The target was a GYD domain-containing protein with the sequence: MSTQHTYRVIVRGTFDGLSPESRERLLAEVDAHGLTAMQFTTEGSLAYDRTLKHFSYRLVVVSDAADGEEMAAALAEDRVETALAGLGHGHGPLKSTVTDMDTMKINRRR

The starting binder was an antibody Fv with the sequences: VH: QVQLQESGPGLVKPSQTLSLTCSFSGFSLSLSKRAIGWIRQPSGKGLEWLAHILFDGDKNYNPSLKSRLTISKDTSKNQVSLKITSVTAADTAVYFCAHGRKYTYAFRYWGQGTLVTVSS VL: DIQMTQSTSSLSASVGDRVTITCRASQSVSKRLNWYQQKPGKAVKLLIYYASRLFSGVPSRFSGSGSGTDYTLTISSLQQEDFATYFCQQSYSSPFTFGQGTKLEIK

Here is the predicted structure of the unmutated complex.
């Protein structure tokens, strides 16, 4: 029997190569993607500001503990890449911070 | 938008070297933990994984074929190549290249495949 | 090498049916199990990865489950476009091996 762990993953990156249409859509929606979008969800919560430079996604990932945090990060980054491609927003390299919620004992900041 | 296309010789004589090229677009291999893999399918048969190469150049080969396989990449051209030496009729198959990701090694996007026939 | 066995080579079903395709590994693959759809003349499509994760753009009627050695792909309400051959693949250990496939024929 494998043991499932719940991970909170913050995936960070930069917008890159945004078309004028993408910039207009991001700016039109920016108020929905501020502090209230800094919750962890299974589909991922996108946050960014009016500079349209940096973004973050906050995801909940459930995966086998034996596969470790690197698998959790890979699963999260895969969902982020899919989500951004579906929205038509270009991006640079992704960087992930992983918290294992089943081994965490105190408040951790990401 | 993500596309991969195989190119190969179509027909190769026994004992020769089979050379295949995968050309891809719609993603950046240099910016991710991406892999390009080669999978083949003989007519009416299942799929056989041959090899993959990661962005950082790390390579992995099917051990049963390792002595005959060479995988390489040209990141500037968005190409990955596979060579199979000393081919026989058993190497007749449709050859696919596919885009995968480190850790899951799920092949997310596949080319349409190229048929290679080994015949004298 | 880890052998992947799909015990059913061919399966017939009607539009609207619930269909389950099974895959058994010769040893545990710890949820590193992927499912693919292959149609004649078309590129192979990833459906499910890491046993149960739905790939982008795949209809929600597809689902995957399982752990250890036993895995299933389920189509909750079969559609006419689901006529295809389905393969499982393990990515736990090299060489990454595929099941022999299950051909789904729609009545």
């Amino acid at each position: 029997m494998s043991t499932q762990h719940t991970y909170r993953v913050i995936v960070r990156g930069t917008f890159d190569g945004l078309s004028p249409e993408s910039r207009e859509r991001l700016l039109a929606e920016v108020d929905a993607h501020g502090l209230t979008a800094m919750q962890f969800t299974t589909e991922g919560s996108l946050a960014y500001d009016r500079t349209l430079k940096h973004f973050s996604y906050r995801l909940v990932v459930v995966s086998d503990a034996a596969d470790g945090e690197e698998m959790a990060a890979a699963l999260a980054e895969d969902r982020v890449e899919t989500a951004l491609a579906g929205l038509g927003h270009g991006h640079g390299p992704l960087k992930s911070t992983v918290t294992d919620m089943d081994t965490m004992k105190i408040n951790r900041r990401r | 938008q993500v596309q991969l296309q195989e190119s190969g010789p179509g027909l190769v004589k026994p004992s020769q070297t089979l050379s295949l090229t995968c050309s891809f677009s719609g993603f950046s291999l240099s910016l991710s933990k991406r892999a390009i893999g080669w999978i083949r399918q003989p007519s009416g048969k299942g799929l056989e994984w041959l090899a993959h190469i990661l962005f950082d150049g790390d390579k992995n080969y099917n051990p049963s074929l390792k002595s005959r396989l060479t995988i390489s990449k040209d990141t500037s051209k968005n190409q990955v190549s596979l060579k199979i030496t000393s081919v026989t009729a058993a190497d007749t198959a449709v050859y696919f290249c596919a885009h995968g990701r480190k850790y899951t090694y799920a092949f997310r996007y596949w080319g349409q495949g190229t048929l290679v026939t080994v015949s004298s | 090498d880890i052998q992947m066995t799909q015990s059913t080579s061919s399966l017939s079903a009607s539009v609207g049916d619930r269909v389950t395709i099974t895959c058994r590994a010769s040893q545990s693959v710890s949820k590193r199990l992927n499912w693919y759809q292959q149609k004649p003349g078309k590129a192979v499509k990833l459906l499910i990865y890491y046993a149960s994760r739905l790939f982008s753009g795949v209809p929600s009627r597809f689902s995957g489950s399982g752990s250890g050695t036993d895995y299933t792909l389920t189509i909750s309400s079969l559609q006419q476009e689901d006529f295809a051959t389905y393969f499982c693949q393990q990515s736990y250990s090299s060489p990454f091996t595929f099941g022999q496939g299950t051909k789904l024929e729609i009545k």

Residues are numbered sequentially along each chain, not by an antibody convention. All structures and outcomes described here were predicted by computation, and none was verified by measurement.

The site centred on a helical stretch of the target, where acidic Asp67, Glu70, Glu77, Asp78 and Glu81 flanked nonpolar Met71, Ala74 and Leu75, beside a strand bearing Ser63 and Asp64. Heavy-chain Arg34, Arg101 and Arg108 formed salt bridges at one end and light-chain Arg32 at the other, while tyrosines from both chains covered the middle.

With tyrosine in place of heavy-chain Ser32, in CDR-H1, predicted affinity went down. The serine had made no consistent contact, and the larger ring only grazed target Glu77 and Leu94, while light-chain Tyr49 lost its hydrogen bond to target Asp78.

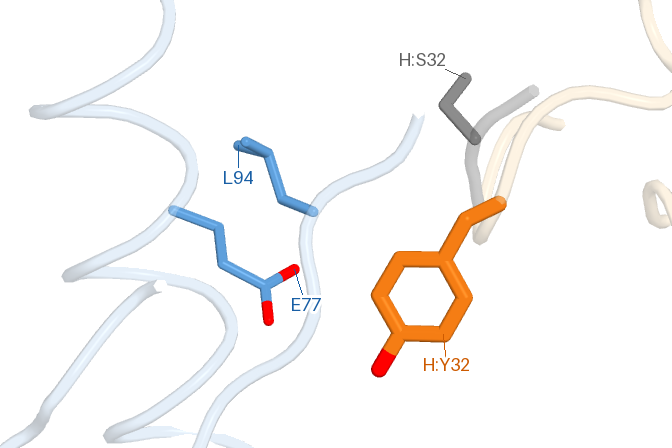
Tyrosine (orange) in place of heavy-chain Ser32 (gray), with target Glu77 and Leu94 (blue). Each close-up shows one of several predicted models, with close polar atoms joined by dashes; the description keeps to bonds found in a majority of the models.

After asparagine was put in place of light-chain Arg53, in CDR-H1's distant neighbour CDR-L2, the antibody was expected to bind much as before. A hydrogen bond to the backbone of target Val62 gave way to a faint contact with target Arg79, and light-chain Tyr49 again lost its bond to target Asp78. Neither bond appeared essential, but the variant was not retained.

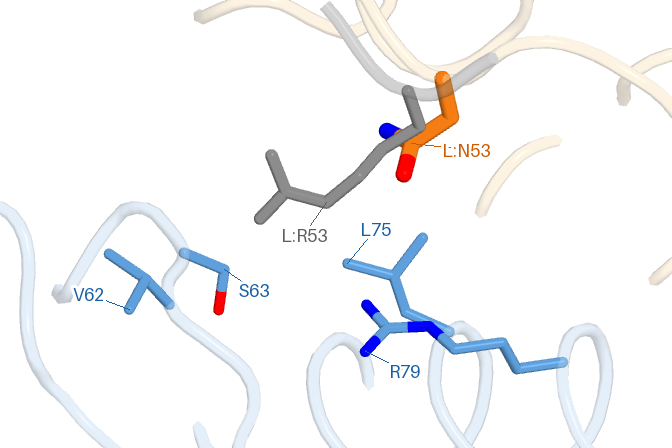
Asparagine in place of light-chain Arg53, with target Val62 and Arg79.

The variant with isoleucine in place of light-chain Tyr50, also in CDR-L2, was predicted to be far weaker than the starting design and could not be placed reliably on the target. The tyrosine had rested against target Ser63, Asp67, Met71 and Leu75, hydrogen-bonding to Asp67 and the Asp64 backbone. Isoleucine, lacking both ring and hydroxyl, presumably could not serve this mixed surface.

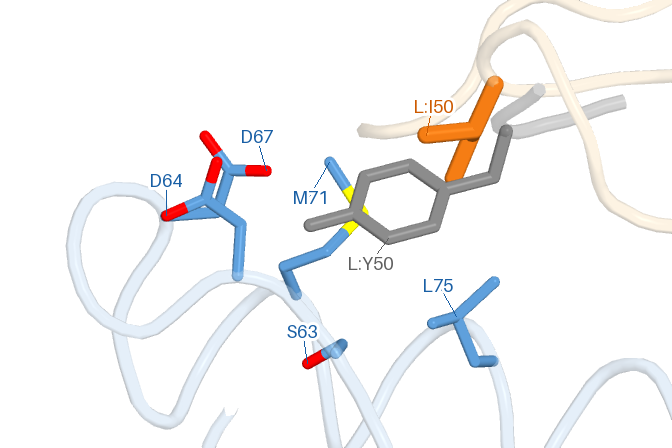
Isoleucine in place of light-chain Tyr50, with target Asp64, Asp67, Met71 and Leu75.

Following the introduction of glutamate in place of heavy-chain Arg108 (CDR-H3) and leucine in place of light-chain Phe96 (CDR-L3), modelled binding was greatly reduced, and no dependable complex emerged. The arginine had paired with target Asp78 and Glu81, whereas the phenylalanine had no stable target contact. Charge repulsion was a plausible cause, although the mutations were not separated.

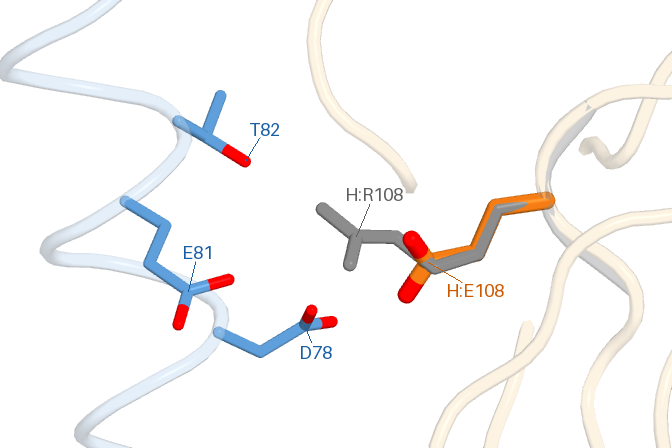
Glutamate in place of heavy-chain Arg108, overlaid on the earlier pose, with target Asp78 and Glu81.

With asparagines in place of light-chain Tyr49 and Tyr50, computed affinity fell steeply and the binding arrangement became uncertain. Tyr49, a framework residue, had lain against target Leu75 and bonded to target Asp78. Two short polar side chains probably could not cover the nonpolar surface as the rings had.

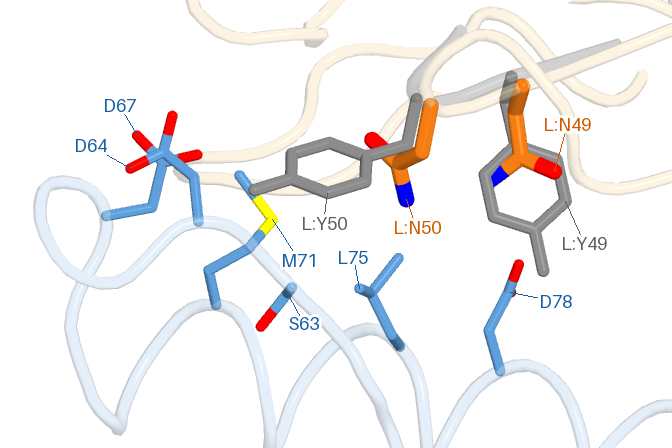
Asparagines in place of light-chain Tyr49 and Tyr50, overlaid on the earlier pose, with target Asp67, Met71, Leu75 and Asp78.

After proline was put in place of heavy-chain Tyr103, in CDR-H3, the antibody was predicted to bind more loosely. Both residues met target Glu70, Met71 and Ala74, and light-chain Arg53 gained contact with target Leu75, so the contacts did not explain the decline.

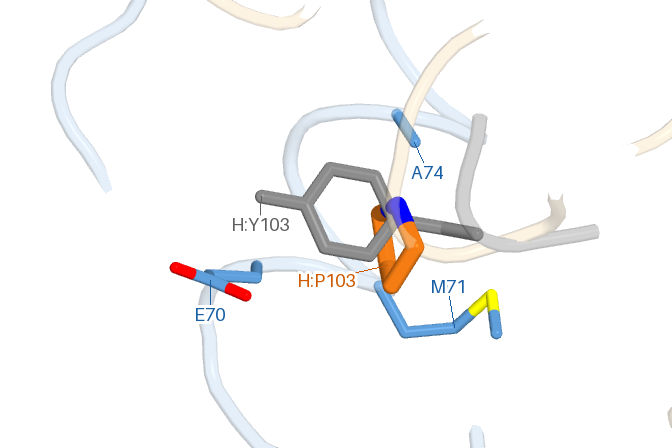
Proline in place of heavy-chain Tyr103, with target Glu70, Met71 and Ala74.

The variant with leucine in place of light-chain Lys31 (CDR-L1) and asparagine in place of light-chain Arg53 was a stronger predicted binder and became the best design so far. The lysine had only brushed target Ser2 and Gln4, whereas leucine settled against target Gln4 and Asp64. The asparagine bonded to target Arg79 instead of Val62. Heavy-chain Arg108 lost its bridge to target Glu81, and light-chain Tyr49 its bond to target Asp78. Since asparagine alone had been neutral, the gain probably came from the leucine's packing, alone or in combination.

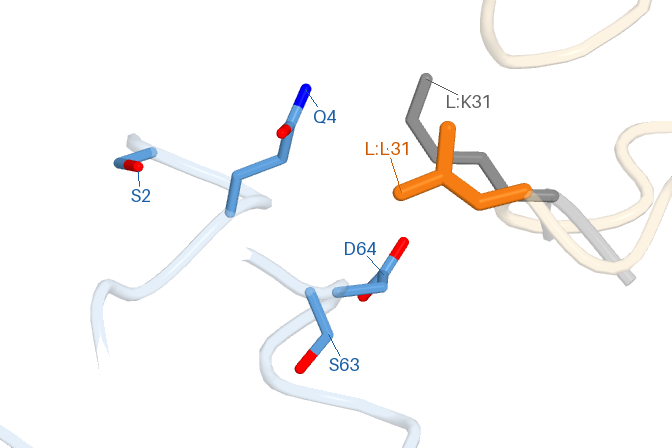
Leucine in place of light-chain Lys31, with target Ser2, Gln4 and Asp64.

When proline was put in place of heavy-chain Tyr103 in this new background, predicted binding was again reduced. Contact with target Glu70 disappeared, although heavy-chain Arg108 regained its bridge to target Glu81. Proline may have offered too little surface or constrained the loop.

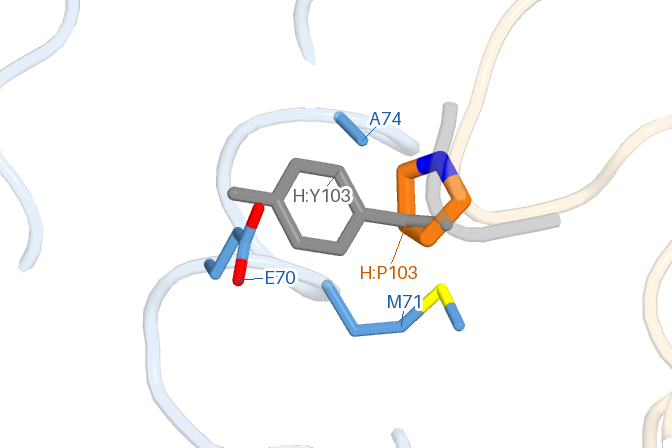
Proline in place of heavy-chain Tyr103, with target Glu70, Met71 and Ala74.

With serine in place of heavy-chain Arg101 (CDR-H3) and phenylalanine in place of light-chain Tyr50, predicted affinity dropped sharply, leaving no trustworthy pose. The mutations removed both the charge that had paired with target Asp78 and Glu81 and the hydroxyl available to target Asp64 and Asp67. Either loss could have been responsible.

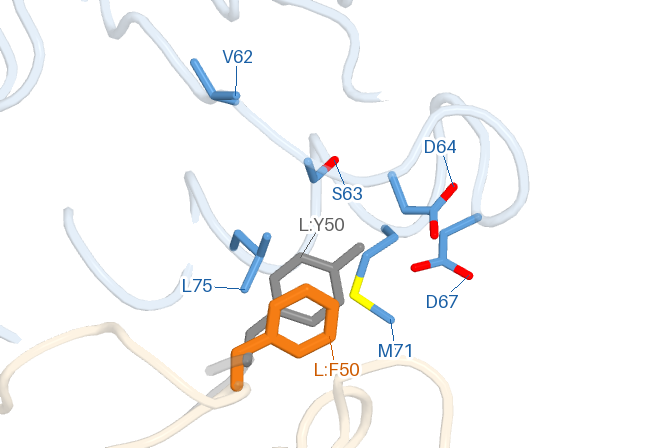
Phenylalanine in place of light-chain Tyr50, with target Asp64, Asp67, Met71 and Leu75.

After phenylalanine was put in place of heavy-chain Tyr103 and lysine in place of light-chain Tyr49, looser binding was expected. Phenylalanine kept the same target partners. Lysine exchanged packing against target Leu75 for a salt bridge to target Asp78, while heavy-chain Arg101 lost its own bridge to that residue. The new charge may thus have merely displaced an existing one, and added heavy-chain packing did not compensate, but neither mutation was tested alone.

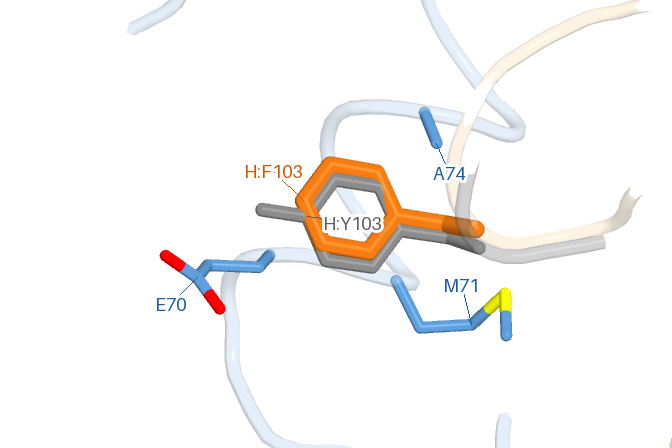
Phenylalanine in place of heavy-chain Tyr103, with target Glu70, Met71 and Ala74.

The variant with serine in place of heavy-chain Tyr103 was computed to be weaker than the best design so far. Serine reached target Met71 but lost Glu70 and Ala74. Although heavy-chain Arg108 recovered its bridge to target Glu81, the result suggested, as proline had, that this patch needed a large side chain.

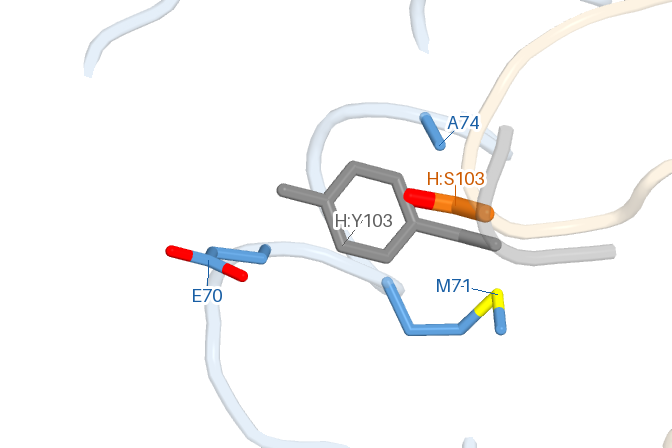
Serine in place of heavy-chain Tyr103, with target Glu70, Met71 and Ala74.

Following the introduction of lysine in place of light-chain Ser30, in CDR-L1, modelled binding was reduced. Like serine, lysine only skimmed target Asp64 and Asp67, forming no salt bridge despite its charge. The contacts left the decline unexplained.

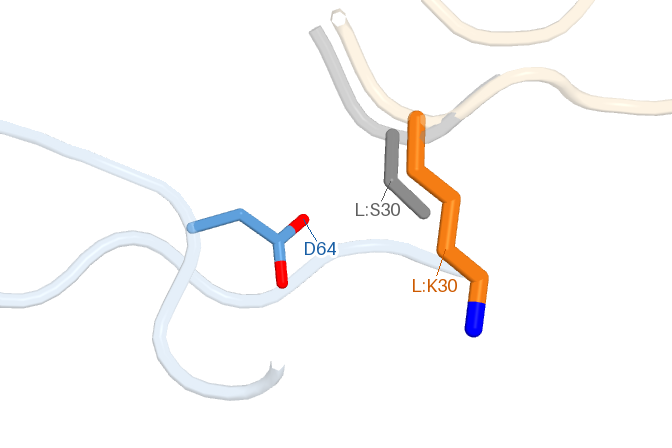
Lysine in place of light-chain Ser30, with target Asp64.

With glycine in place of light-chain Ser30, predicted affinity went up, and the mutation was carried forward. Only a marginal contact with target Asp64 remained, so no new interaction accounted for the gain. Taken with the lysine result, this hinted that small size or backbone freedom suited the position.

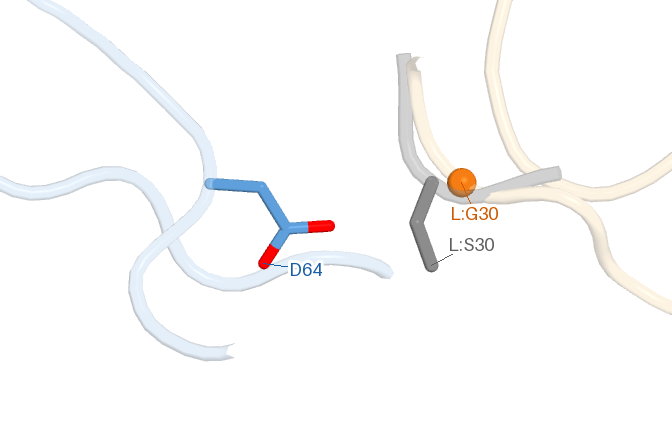
Glycine in place of light-chain Ser30, with target Asp64.

After leucine was put in place of light-chain Ser56, in CDR-L2, the antibody was expected to bind about as before. A glancing contact with target Thr82 became fuller packing, apparently with little benefit, and the serine was kept.

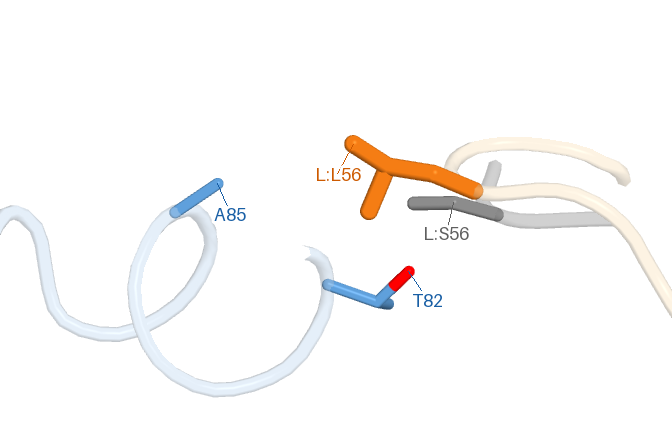
Leucine in place of light-chain Ser56, with target Thr82 and Ala85.

The variant with arginine in place of heavy-chain Lys33, in CDR-H1, was predicted to be stronger than the best design so far and replaced it. Lysine had paired only with target Glu77. Arginine kept that bridge, added another to target Asp78 and lay against target Ala74, probably because its longer reach and broad guanidinium group could span neighbouring carboxylates.

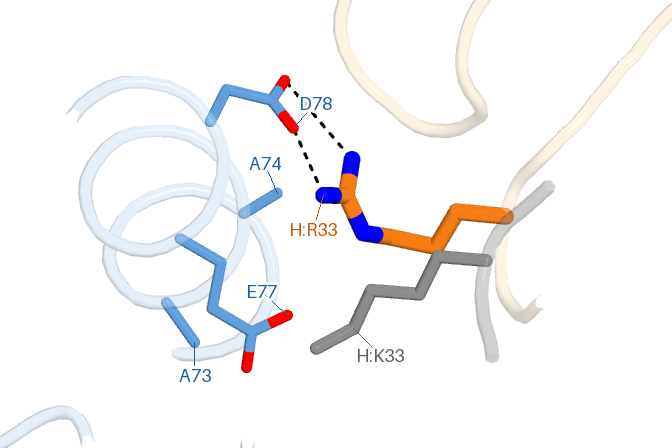
Arginine in place of heavy-chain Lys33, with target Ala74, Glu77 and Asp78.

The best design overall combined heavy-chain Arg33 with light-chain Gly30, Leu31 and Asn53, and was predicted to bind far better than the starting antibody. Its sequences were: VH: QVQLQESGPGLVKPSQTLSLTCSFSGFSLSLSRRAIGWIRQPSGKGLEWLAHILFDGDKNYNPSLKSRLTISKDTSKNQVSLKITSVTAADTAVYFCAHGRKYTYAFRYWGQGTLVTVSS VL: DIQMTQSTSSLSASVGDRVTITCRASQSVGLRLNWYQQKPGKAVKLLIYYASNLFSGVPSRFSGSGSGTDYTLTISSLQQEDFATYFCQQSYSSPFTFGQGTKLEIK

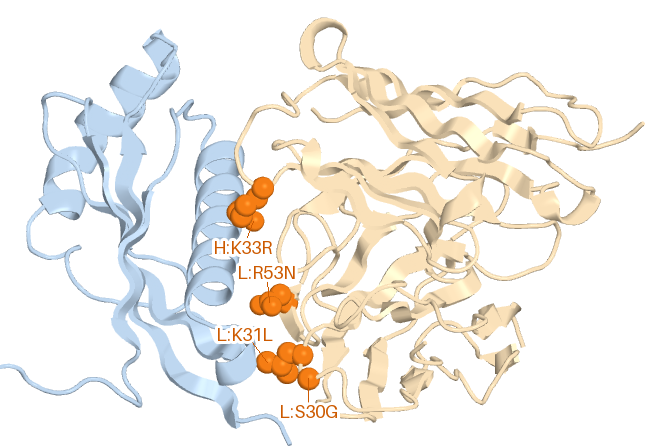
The final complex, with the target pale blue, the binder pale orange and the mutated side chains as orange spheres.

Overall, the predictions favored arginines facing the target's acids and tyrosines covering the nonpolar surface between them. Heavy-chain Arg33, Arg34, Arg101 and Arg108 engaged the cluster of target Glu77, Asp78 and Glu81, while light-chain Arg32 paired with target Asp67. Heavy-chain Tyr103 and light-chain Tyr49 and Tyr50 covered target Met71, Ala74 and Leu75, with Tyr50 also supplying hydrogen bonds. Beside the target's strands, glycine was preferred at light-chain position 30, and leucine at 31 in the company of Asn53. The predictions argued against shrinking the central tyrosines, against combinations that removed the CDR-H3 arginines, and against adding bulk or positive charge where it gained no firm partner.